# Antibody mutations against a DUF2019 domain protein

The binder covers a mostly helical surface, with a few loop residues, on a DUF2019 domain-containing protein from Negativicutes. The binder itself is an antibody Fv. All structures and binding changes here come from a model's assessment of each interface, not from measurement.

Target sequence: MRALEQILEEFVEACLKQEDSLKRGDSKTGNKQYRIINDIRRDLKANPKYGIEKLIPFLEHSSANVRLNTAFCLIPLLPEQARNVLAIVAAGRGAVAFNAKMTLSEWEKGNLKFD

Starting Fv: VH: EVQLVESGGGLVQPGGSLRLSCAASGFTFSLLAMNWVRQAPGKGLEWVGEIINLMFGYTTHYAESVKGRFTISRDDSKNSLYLQMNSLKTEDTAVYYCARLLDFPFDDDNENYQKSPWGQGTTVTVSS VL: DIVMTQTPLSLSVTPGQPASISCKSSQSLLSIGGSDDLNWVLQKPGQSPQRLIYEASNRDSGVPDRFSGSGSGTDFTLKISRVEAEDVGVYYCMQGKSSYTFGQGTKLEIK

Predicted structure:
């Protein structure tokens, strides 16, 4: 099991690389970062020692894409806070804002999965 | 330049199967929901189904008229969308479009995400 | 399912005159994100569909400013201030709030 600090660094790095891939239209890089982010979410969720709540400080991260991915991960734990963060990101611009809007739409439909 | 190109249409008998493909280019395919829409001869547009991105587990939704018979899948490494059609009926005869049906606004900074491209369509004819 | 109802189903317009198409939804199209998930799509004869308007009132890139969308909630309108010959085709409204549903289409013809 990796140290928590390394997991958190990898989460932020993956979110930042994902955002950059969106700006460049690089779907290969974007897919890789998507998988890394999801693997970390599942690892933290399944971890008896750490838990998903270790992402909470990232709800206030300077990167909108870090805030988006963090809010998504925290929907089961902190639904009101996650919704507020997603709404602010969705009011912005670009593909990150689009993904926040998509997240809110799928949430309204009851389609989100957190396995 | 954003493009969607369908292929795989043809003539098939009732009860048969057919697999349609859609090749995407000019945008980050893996981040976007993708859709199939069809148009029967002389009729209006009918939504067939959608597939969401990996963040949402590639969740699919279908029109009631095709549920259980059609399966949408995607291969993000190939920028490709697929429609597997089984147990085909004569009423499935249509031109099939792949489309990015974006109903959310995108930022002006990247016009490729502001567009709602449709392919040229591929014709499926189900006839004895 | 959200039912989309267009009126009229057919329009015959003298070139240079205005045209108006109504679209009503069976449920509010206002999404959590604060915008109406209503689109207008044109299919010209022999062509693939193309989106004209998204979120009720925003023109897609390259769409002439004689096209305007308005409305909210359940009532929406597409207006063409001065119809031109190139505007012929079938106009569909489409909701994107819950899956996708098209109106029946409005065929626009020139007198």
């Amino acid at each position: 099991m990796r140290a928590l600090e390394q997991i958190l660094e990898e989460f932020v790095e993956a979110c930042l690389k994902q955002e950059d891939s969106l700006k460049r239209g690089d779907s290969k890089t974007g897919n890789k970062q998507y998988r890394i982010i999801n693997d970390i979410r599942r690892d933290l969720k399944a971890n008896p020692k750490y838990g998903i709540e270790k992402l909470i400080p990232f709800l206030e991260h300077s990167s909108a894409n870090v805030r988006l991915n963090t809010a998504f991960c925290l929907i089961p734990l902190l639904p009101e806070q996650a919704r507020n963060v997603l709404a602010i990101v969705a009011a912005g611009r670009g593909a990150v804002a689009f993904n926040a809007k998509m997240t809110l739409s799928e949430w309204e439909k009851g389609n989100l999965k957190f396995d | 330049e954003v493009q969607l190109v369908e292929s795989g249409g043809g003539l098939v008998q009732p009860g048969g199967s057919l697999r349609l493909s859609c090749a995407a280019s000019g945008f980050t395919f893996s981040l976007l929901a993708m859709n199939w829409v069809r148009q029967a001869p002389g009729k209006g547009l009918e939504w067939v189904g959608e597939i969401i991105n990996l963040m949402f587990g590639y969740t699919t939704h279908y029109a009631e008229s095709v549920k259980g018979r059609f399966t949408i899948s995607r291969d993000d490494s190939k920028n490709s969308l697929y429609l597997q059609m089984n147990s085909l009926k004569t009423e499935d005869t249509a031109v099939y479009y792949c489309a990015r049906l974006l109903d959310f606004p995108f930022d002006d900074d990247n016009e490729n995400y502001q567009k709602s491209p449709w392919g040229q369509g591929t014709t499926v004819t189900v006839s004895s | 399912d959200i039912v989309m109802t267009q009126t009229p189903l057919s329009l015959s317009v003298t070139p240079g005159q205005p045209a108006s198409i109504s679209c009503k939804s069976s449920q509010s199209l206002l999404s959590i994100g604060g915008s109406d998930d209503l689109n207008w799509v044109l299919q010209k004869p022999g062509q693939s569909p193309q989106r004209l308007i998204y979120e009720a009132s925003n023109r897609d890139s390259g769409v002439p400013d004689r096209f305007s969308g308005s409305g909210s909630g359940t009532d929406f309108t597409l207006k063409i201030s001065r119809v031109e010959a190139e505007d012929v085709g079938v106009y569909y409204c489409m909701q994107g709030k819950s899956s996708y549903t098209f109106g029946q289409g409005t065929k626009l013809e020139i007198k």

Numbering runs sequentially along each chain. Binder residues are marked VH or VL, and all others belong to the target. Each mutant is made from the baseline, the best design so far, and compared with it.

## Leucine in place of VL Gly33

Problem: What verdict would you give leucine in place of VL Gly33, in CDR-L1?

Solution: Favourable; predicted binding goes up. The starting Fv cannot be placed reliably on the target, so there are no earlier contacts to compare. The leucine rests against Lys101 and Leu104, probably supplying nonpolar surface that glycine lacks. This mutant becomes the baseline.

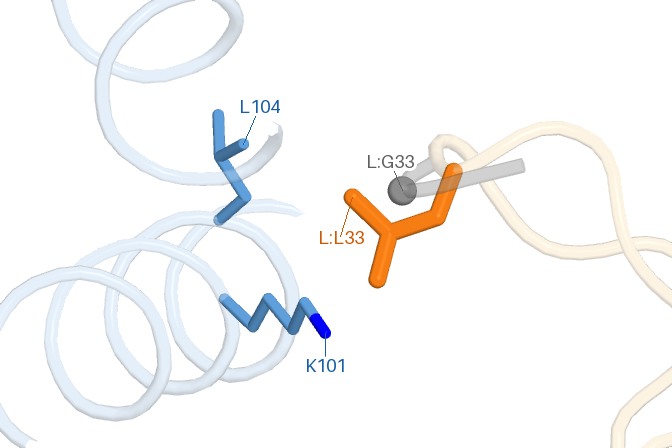
Leucine (orange) in place of VL Gly33 (gray), with target Lys101 and Leu104 in blue. In every panel, a dashed line is a polar contact in that particular model; the text goes by what most predictions agree on, which may be fewer bonds.

## Phenylalanine in place of VH Met55

Problem: How does phenylalanine in place of VH Met55, in CDR-H2, change affinity?

Solution: It is predicted to raise it greatly. Methionine touches Tyr34, Leu68 and Asn99, and its backbone hydrogen-bonds to Tyr34. Phenylalanine trades Tyr34 for Gln18 and Asn69, suggesting that a broad, rigid ring fills this site better. Nearby, VH Asn53 gains a hydrogen bond to Asn99 and VH Ile52 reaches Met102. The mutation is kept.

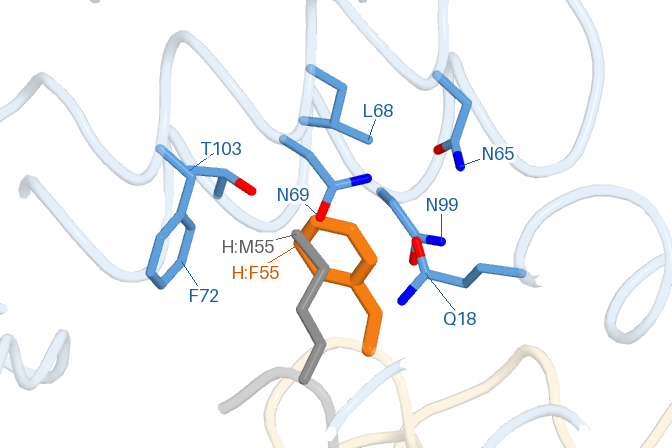
Phenylalanine in place of VH Met55, with target residues including Gln18, Leu68, Asn69 and Asn99.

## Tryptophan in place of VH Ala33

Problem: Does tryptophan in place of VH Ala33, in CDR-H1, leave binding intact?

Solution: No, it impairs modelled binding. Alanine makes no lasting contact, whereas tryptophan reaches Phe98, Met102 and Glu106. However, VH Ile52 loses Met102 and VH His61 loses Asn111, so the bulky ring may displace useful neighbours. Alanine stays.

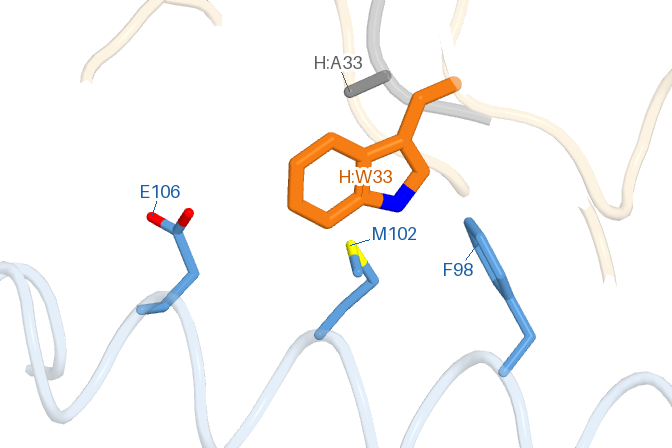
Tryptophan in place of VH Ala33, with target Phe98, Met102 and Glu106.

## Leucine in place of VH Ile52

Problem: Is leucine in place of VH Ile52, in CDR-H2, worth pursuing?

Solution: Yes, the mutant is predicted to bind far better. Isoleucine lies against Met102, while leucine lies against Glu106. The two differ only in branching, which points to shape, though this exchange of contacts hardly explains so large a gain. Leucine joins the baseline.

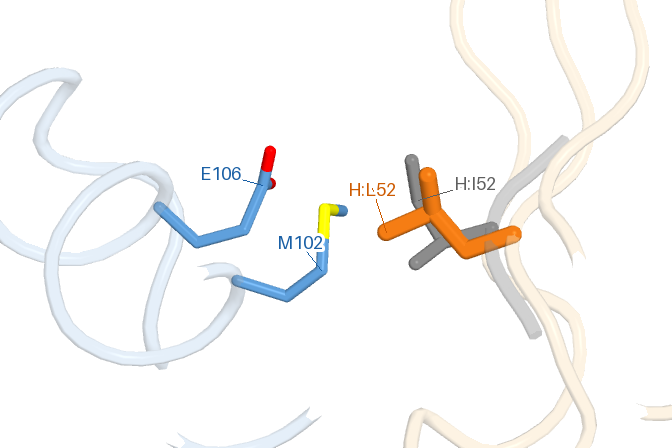
Leucine in place of VH Ile52, with target Met102 and Glu106.

## Leucine in place of VH Phe55

Problem: How would you characterise the outcome of leucine in place of VH Phe55?

Solution: Severely impaired binding is predicted. The ring's packing against Gln18, Leu68, Asn69 and Asn99 gives way to glancing contact with Tyr34 and Asn99. Since both leucine and methionine trail phenylalanine, hydrophobicity alone seems insufficient here. Phenylalanine stays.

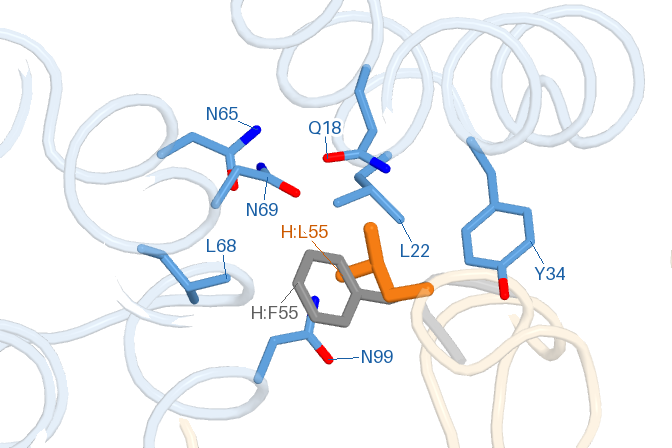
Leucine in place of VH Phe55, with target residues including Gln18, Tyr34, Leu68 and Asn99.

## Arginine in place of VL Lys97

Problem: Where does arginine in place of VL Lys97, in CDR-L3, stand relative to the baseline?

Solution: Behind it in computed binding. Lysine only brushes Glu108 and Lys109, while arginine forms a salt bridge with Glu108. The contacts do not explain the decline, and lysine is retained.

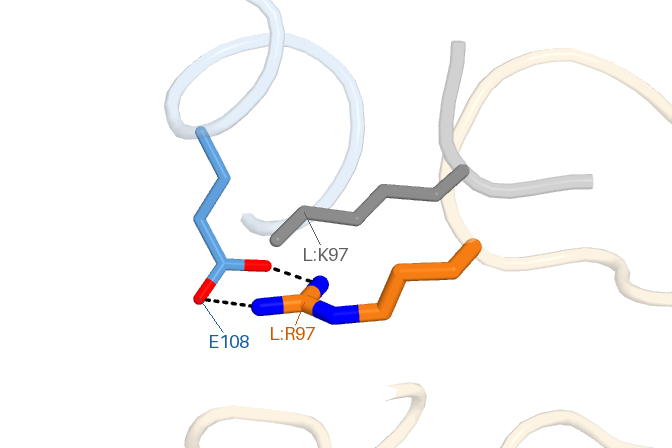
Arginine in place of VL Lys97, with target Glu108.

## Tyrosines in place of VH Phe56 and VH Phe104

Problem: What is your verdict on tyrosines in place of VH Phe56, in CDR-H2, and VH Phe104, in CDR-H3?

Solution: Very unfavourable; predicted binding falls sharply. VH Tyr56 keeps the packing against Met102 and Thr103 and adds hydrogen bonds to Thr103 and the Asn99 backbone. VH Tyr104 keeps Phe98 and Lys101 but loses Met102. Taking hydroxyls out of water may cost more than the new bonds repay, though neither mutation can be blamed alone. Both are dropped.

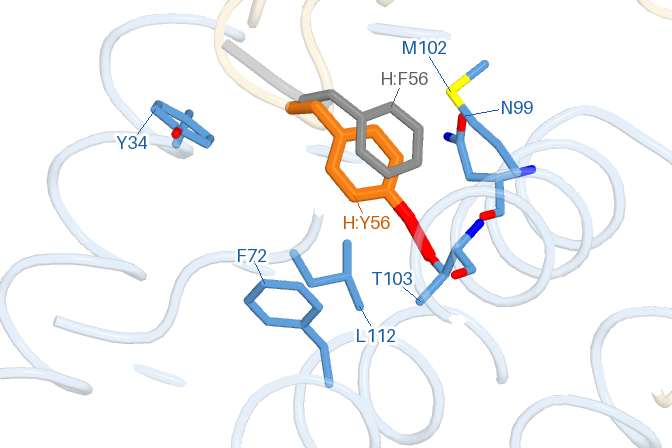
Tyrosine in place of VH Phe56, with target residues including Asn99, Met102 and Thr103.

## Tryptophan in place of VH Asp107

Problem: How does tryptophan in place of VH Asp107, in CDR-H3, change affinity?

Solution: It is expected to leave it about the same. Aspartate's salt bridge with Arg93 is replaced by packing against that arginine and a hydrogen bond between the tryptophan and Gly94 backbones. The trade appears roughly even, and the baseline stands.

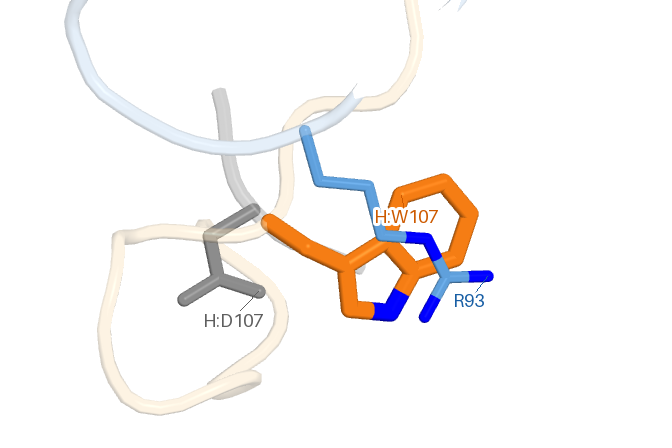
Tryptophan in place of VH Asp107, with target Arg93.

## Tryptophan in place of VH Gly57

Problem: Does tryptophan in place of VH Gly57, in CDR-H2, leave binding intact?

Solution: No, predicted binding is far weaker. Glycine grazes Tyr34, whereas tryptophan presses against Asn31 and Tyr34, and VH Leu102 loses Met102. The added bulk may shift how the loop sits. Glycine stays.

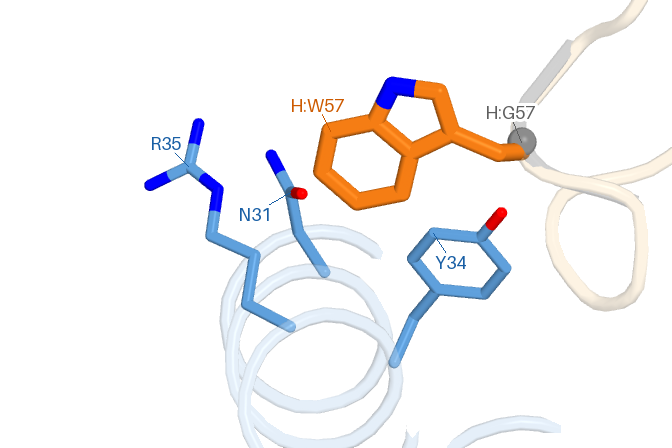
Tryptophan in place of VH Gly57, with target Asn31, Tyr34 and Arg35.

## Arginine in place of VH Gly57

Problem: Is arginine in place of VH Gly57 worth pursuing?

Solution: No, it binds worse in the model. Arginine makes fuller contact with Tyr34, but VH Phe104 loses Met102 and VL Ile32 loses its backbone hydrogen bond to Glu108. With two different side chains falling behind, the loop may need glycine's smallness or backbone freedom. The baseline is unchanged.

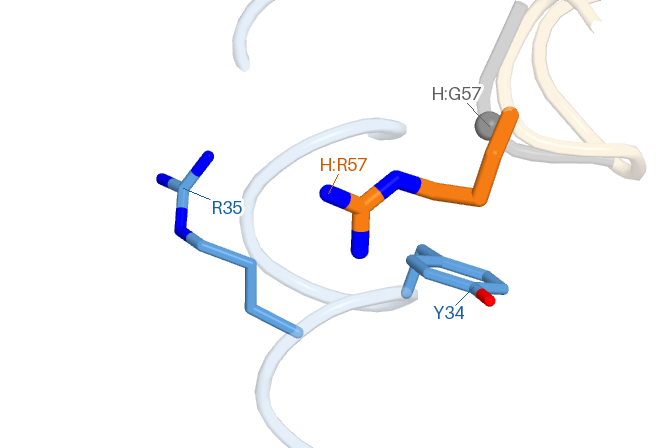
Arginine in place of VH Gly57, with target Tyr34 and Arg35.

## Histidine in place of VL Ile32

Problem: How would you characterise the outcome of histidine in place of VL Ile32, in CDR-L1?

Solution: Impaired binding is predicted. Isoleucine contacts Arg83, Leu104 and Glu108. Histidine adds a hydrogen bond to Glu108 but gives up the other two residues, suggesting that broad packing matters more here than an extra polar bond. It is not kept.

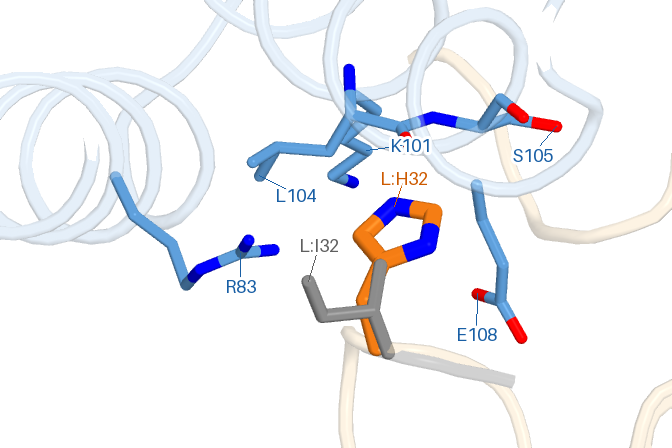
Histidine in place of VL Ile32, with target residues including Arg83, Leu104 and Glu108.

## Valine in place of VH Phe104

Problem: Where does valine in place of VH Phe104 stand relative to the baseline?

Solution: Behind it in predicted binding. Phenylalanine spans Phe98, Lys101 and Met102, while valine reaches only Phe98, and the VH Asp107 salt bridge to Arg93 disappears. Valine is probably too small to stand in for the ring, so phenylalanine stays.

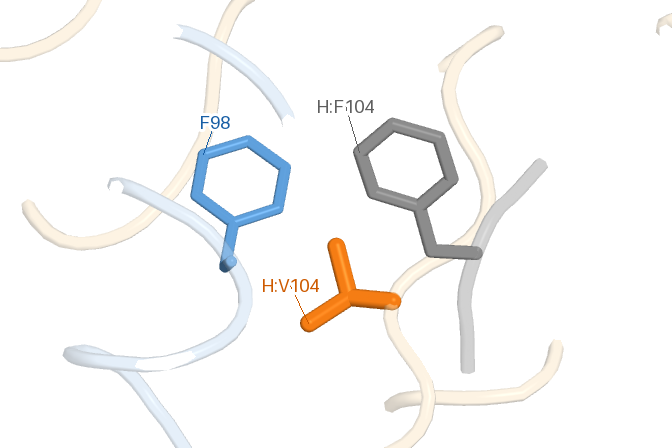
Valine in place of VH Phe104, with target Phe98 and the old binder laid onto the new pose.

## Serine in place of VH Phe106

Problem: What verdict would you give serine in place of VH Phe106, in CDR-H3?

Solution: Neutral; computed binding is essentially flat. Packing against Phe98 gives way to a hydrogen bond from the serine backbone to Arg93. VH Phe104 exchanges Lys101 and Met102 for Gly94, while VH Leu52 gains Met102, so the rearrangement may offset the losses. The baseline stands.

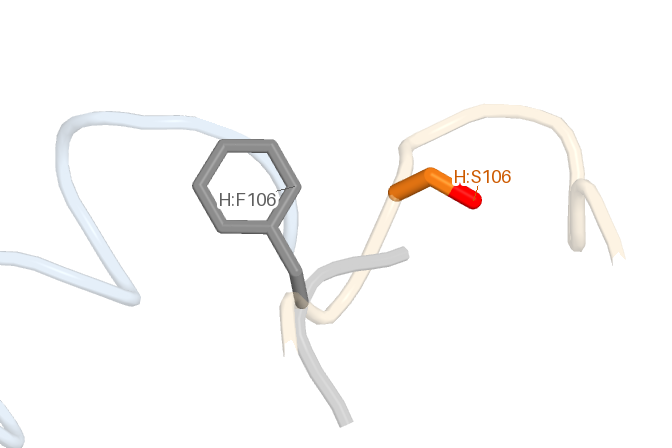
Serine in place of VH Phe106, with the old binder laid onto the new pose and no target residue near enough to draw.

## Asparagine in place of VH Leu54 and tryptophan in place of VL Ile32

Problem: How do asparagine in place of VH Leu54, in CDR-H2, and tryptophan in place of VL Ile32 together change affinity?

Solution: They are predicted to raise it. VH Leu54 touches Leu22, Ser27 and Gly30, whereas asparagine hydrogen-bonds to Asn31, as VH Tyr58 now does too. Tryptophan preserves isoleucine's contacts and adds Trp107. Either mutation or both could account for the gain, and both are kept.

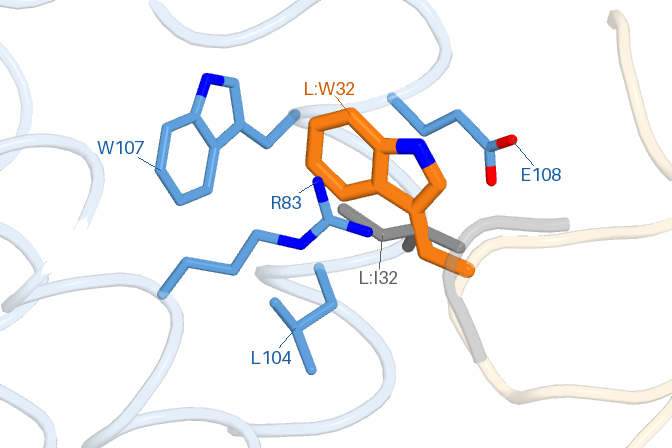
Tryptophan in place of VL Ile32, with target Arg83, Leu104, Trp107 and Glu108.

## What this target wants from a binder

The best design carries VH Leu52, VH Asn54, VH Phe55, VL Trp32 and VL Leu33. Its interface is modelled with confidence, and its predicted binding is far better than that of the starting Fv.

Final Fv: VH: EVQLVESGGGLVQPGGSLRLSCAASGFTFSLLAMNWVRQAPGKGLEWVGEILNNFFGYTTHYAESVKGRFTISRDDSKNSLYLQMNSLKTEDTAVYYCARLLDFPFDDDNENYQKSPWGQGTTVTVSS VL: DIVMTQTPLSLSVTPGQPASISCKSSQSLLSWLGSDDLNWVLQKPGQSPQRLIYEASNRDSGVPDRFSGSGSGTDFTLKISRVEAEDVGVYYCMQGKSSYTFGQGTKLEIK

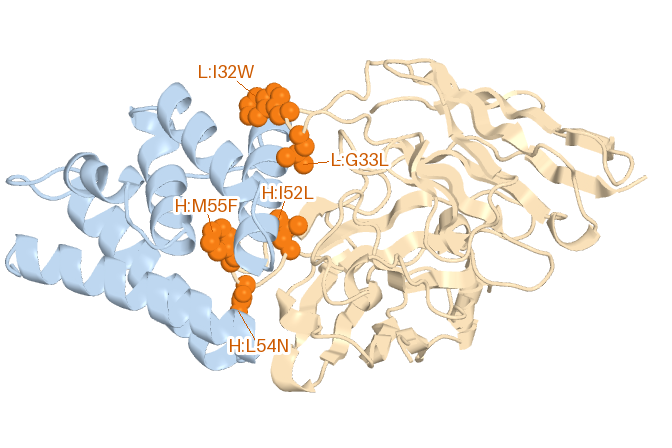
The final complex, with the target pale blue, the binder pale orange and side chains that differ from the start as orange spheres.

The predictions favour an interface carried by well-fitted nonpolar side chains. In CDR-H2, that means VH Phe55 against Leu68 and its neighbours, leucine over isoleucine at VH 52, and VH Phe56 against Phe72, Met102 and Thr103. In CDR-H3, VH Phe104 spans Phe98, Lys101 and Met102. In CDR-L1, VL Leu33 and a large hydrophobic residue at VL 32 cover Leu104. Hydrogen bonds to Asn31 and Asn99 accompany this packing, while VH 106 and VH 107 each tolerate the one substitution tried.

The predictions argue against bulk at VH 33 or VH 57, smaller aliphatic residues at VH 55 or VH 104, paired tyrosines at VH 56 and VH 104, histidine at VL 32 and arginine at VL 97. On this surface, they favour preserving fit over simply adding a hydrogen bond or salt bridge.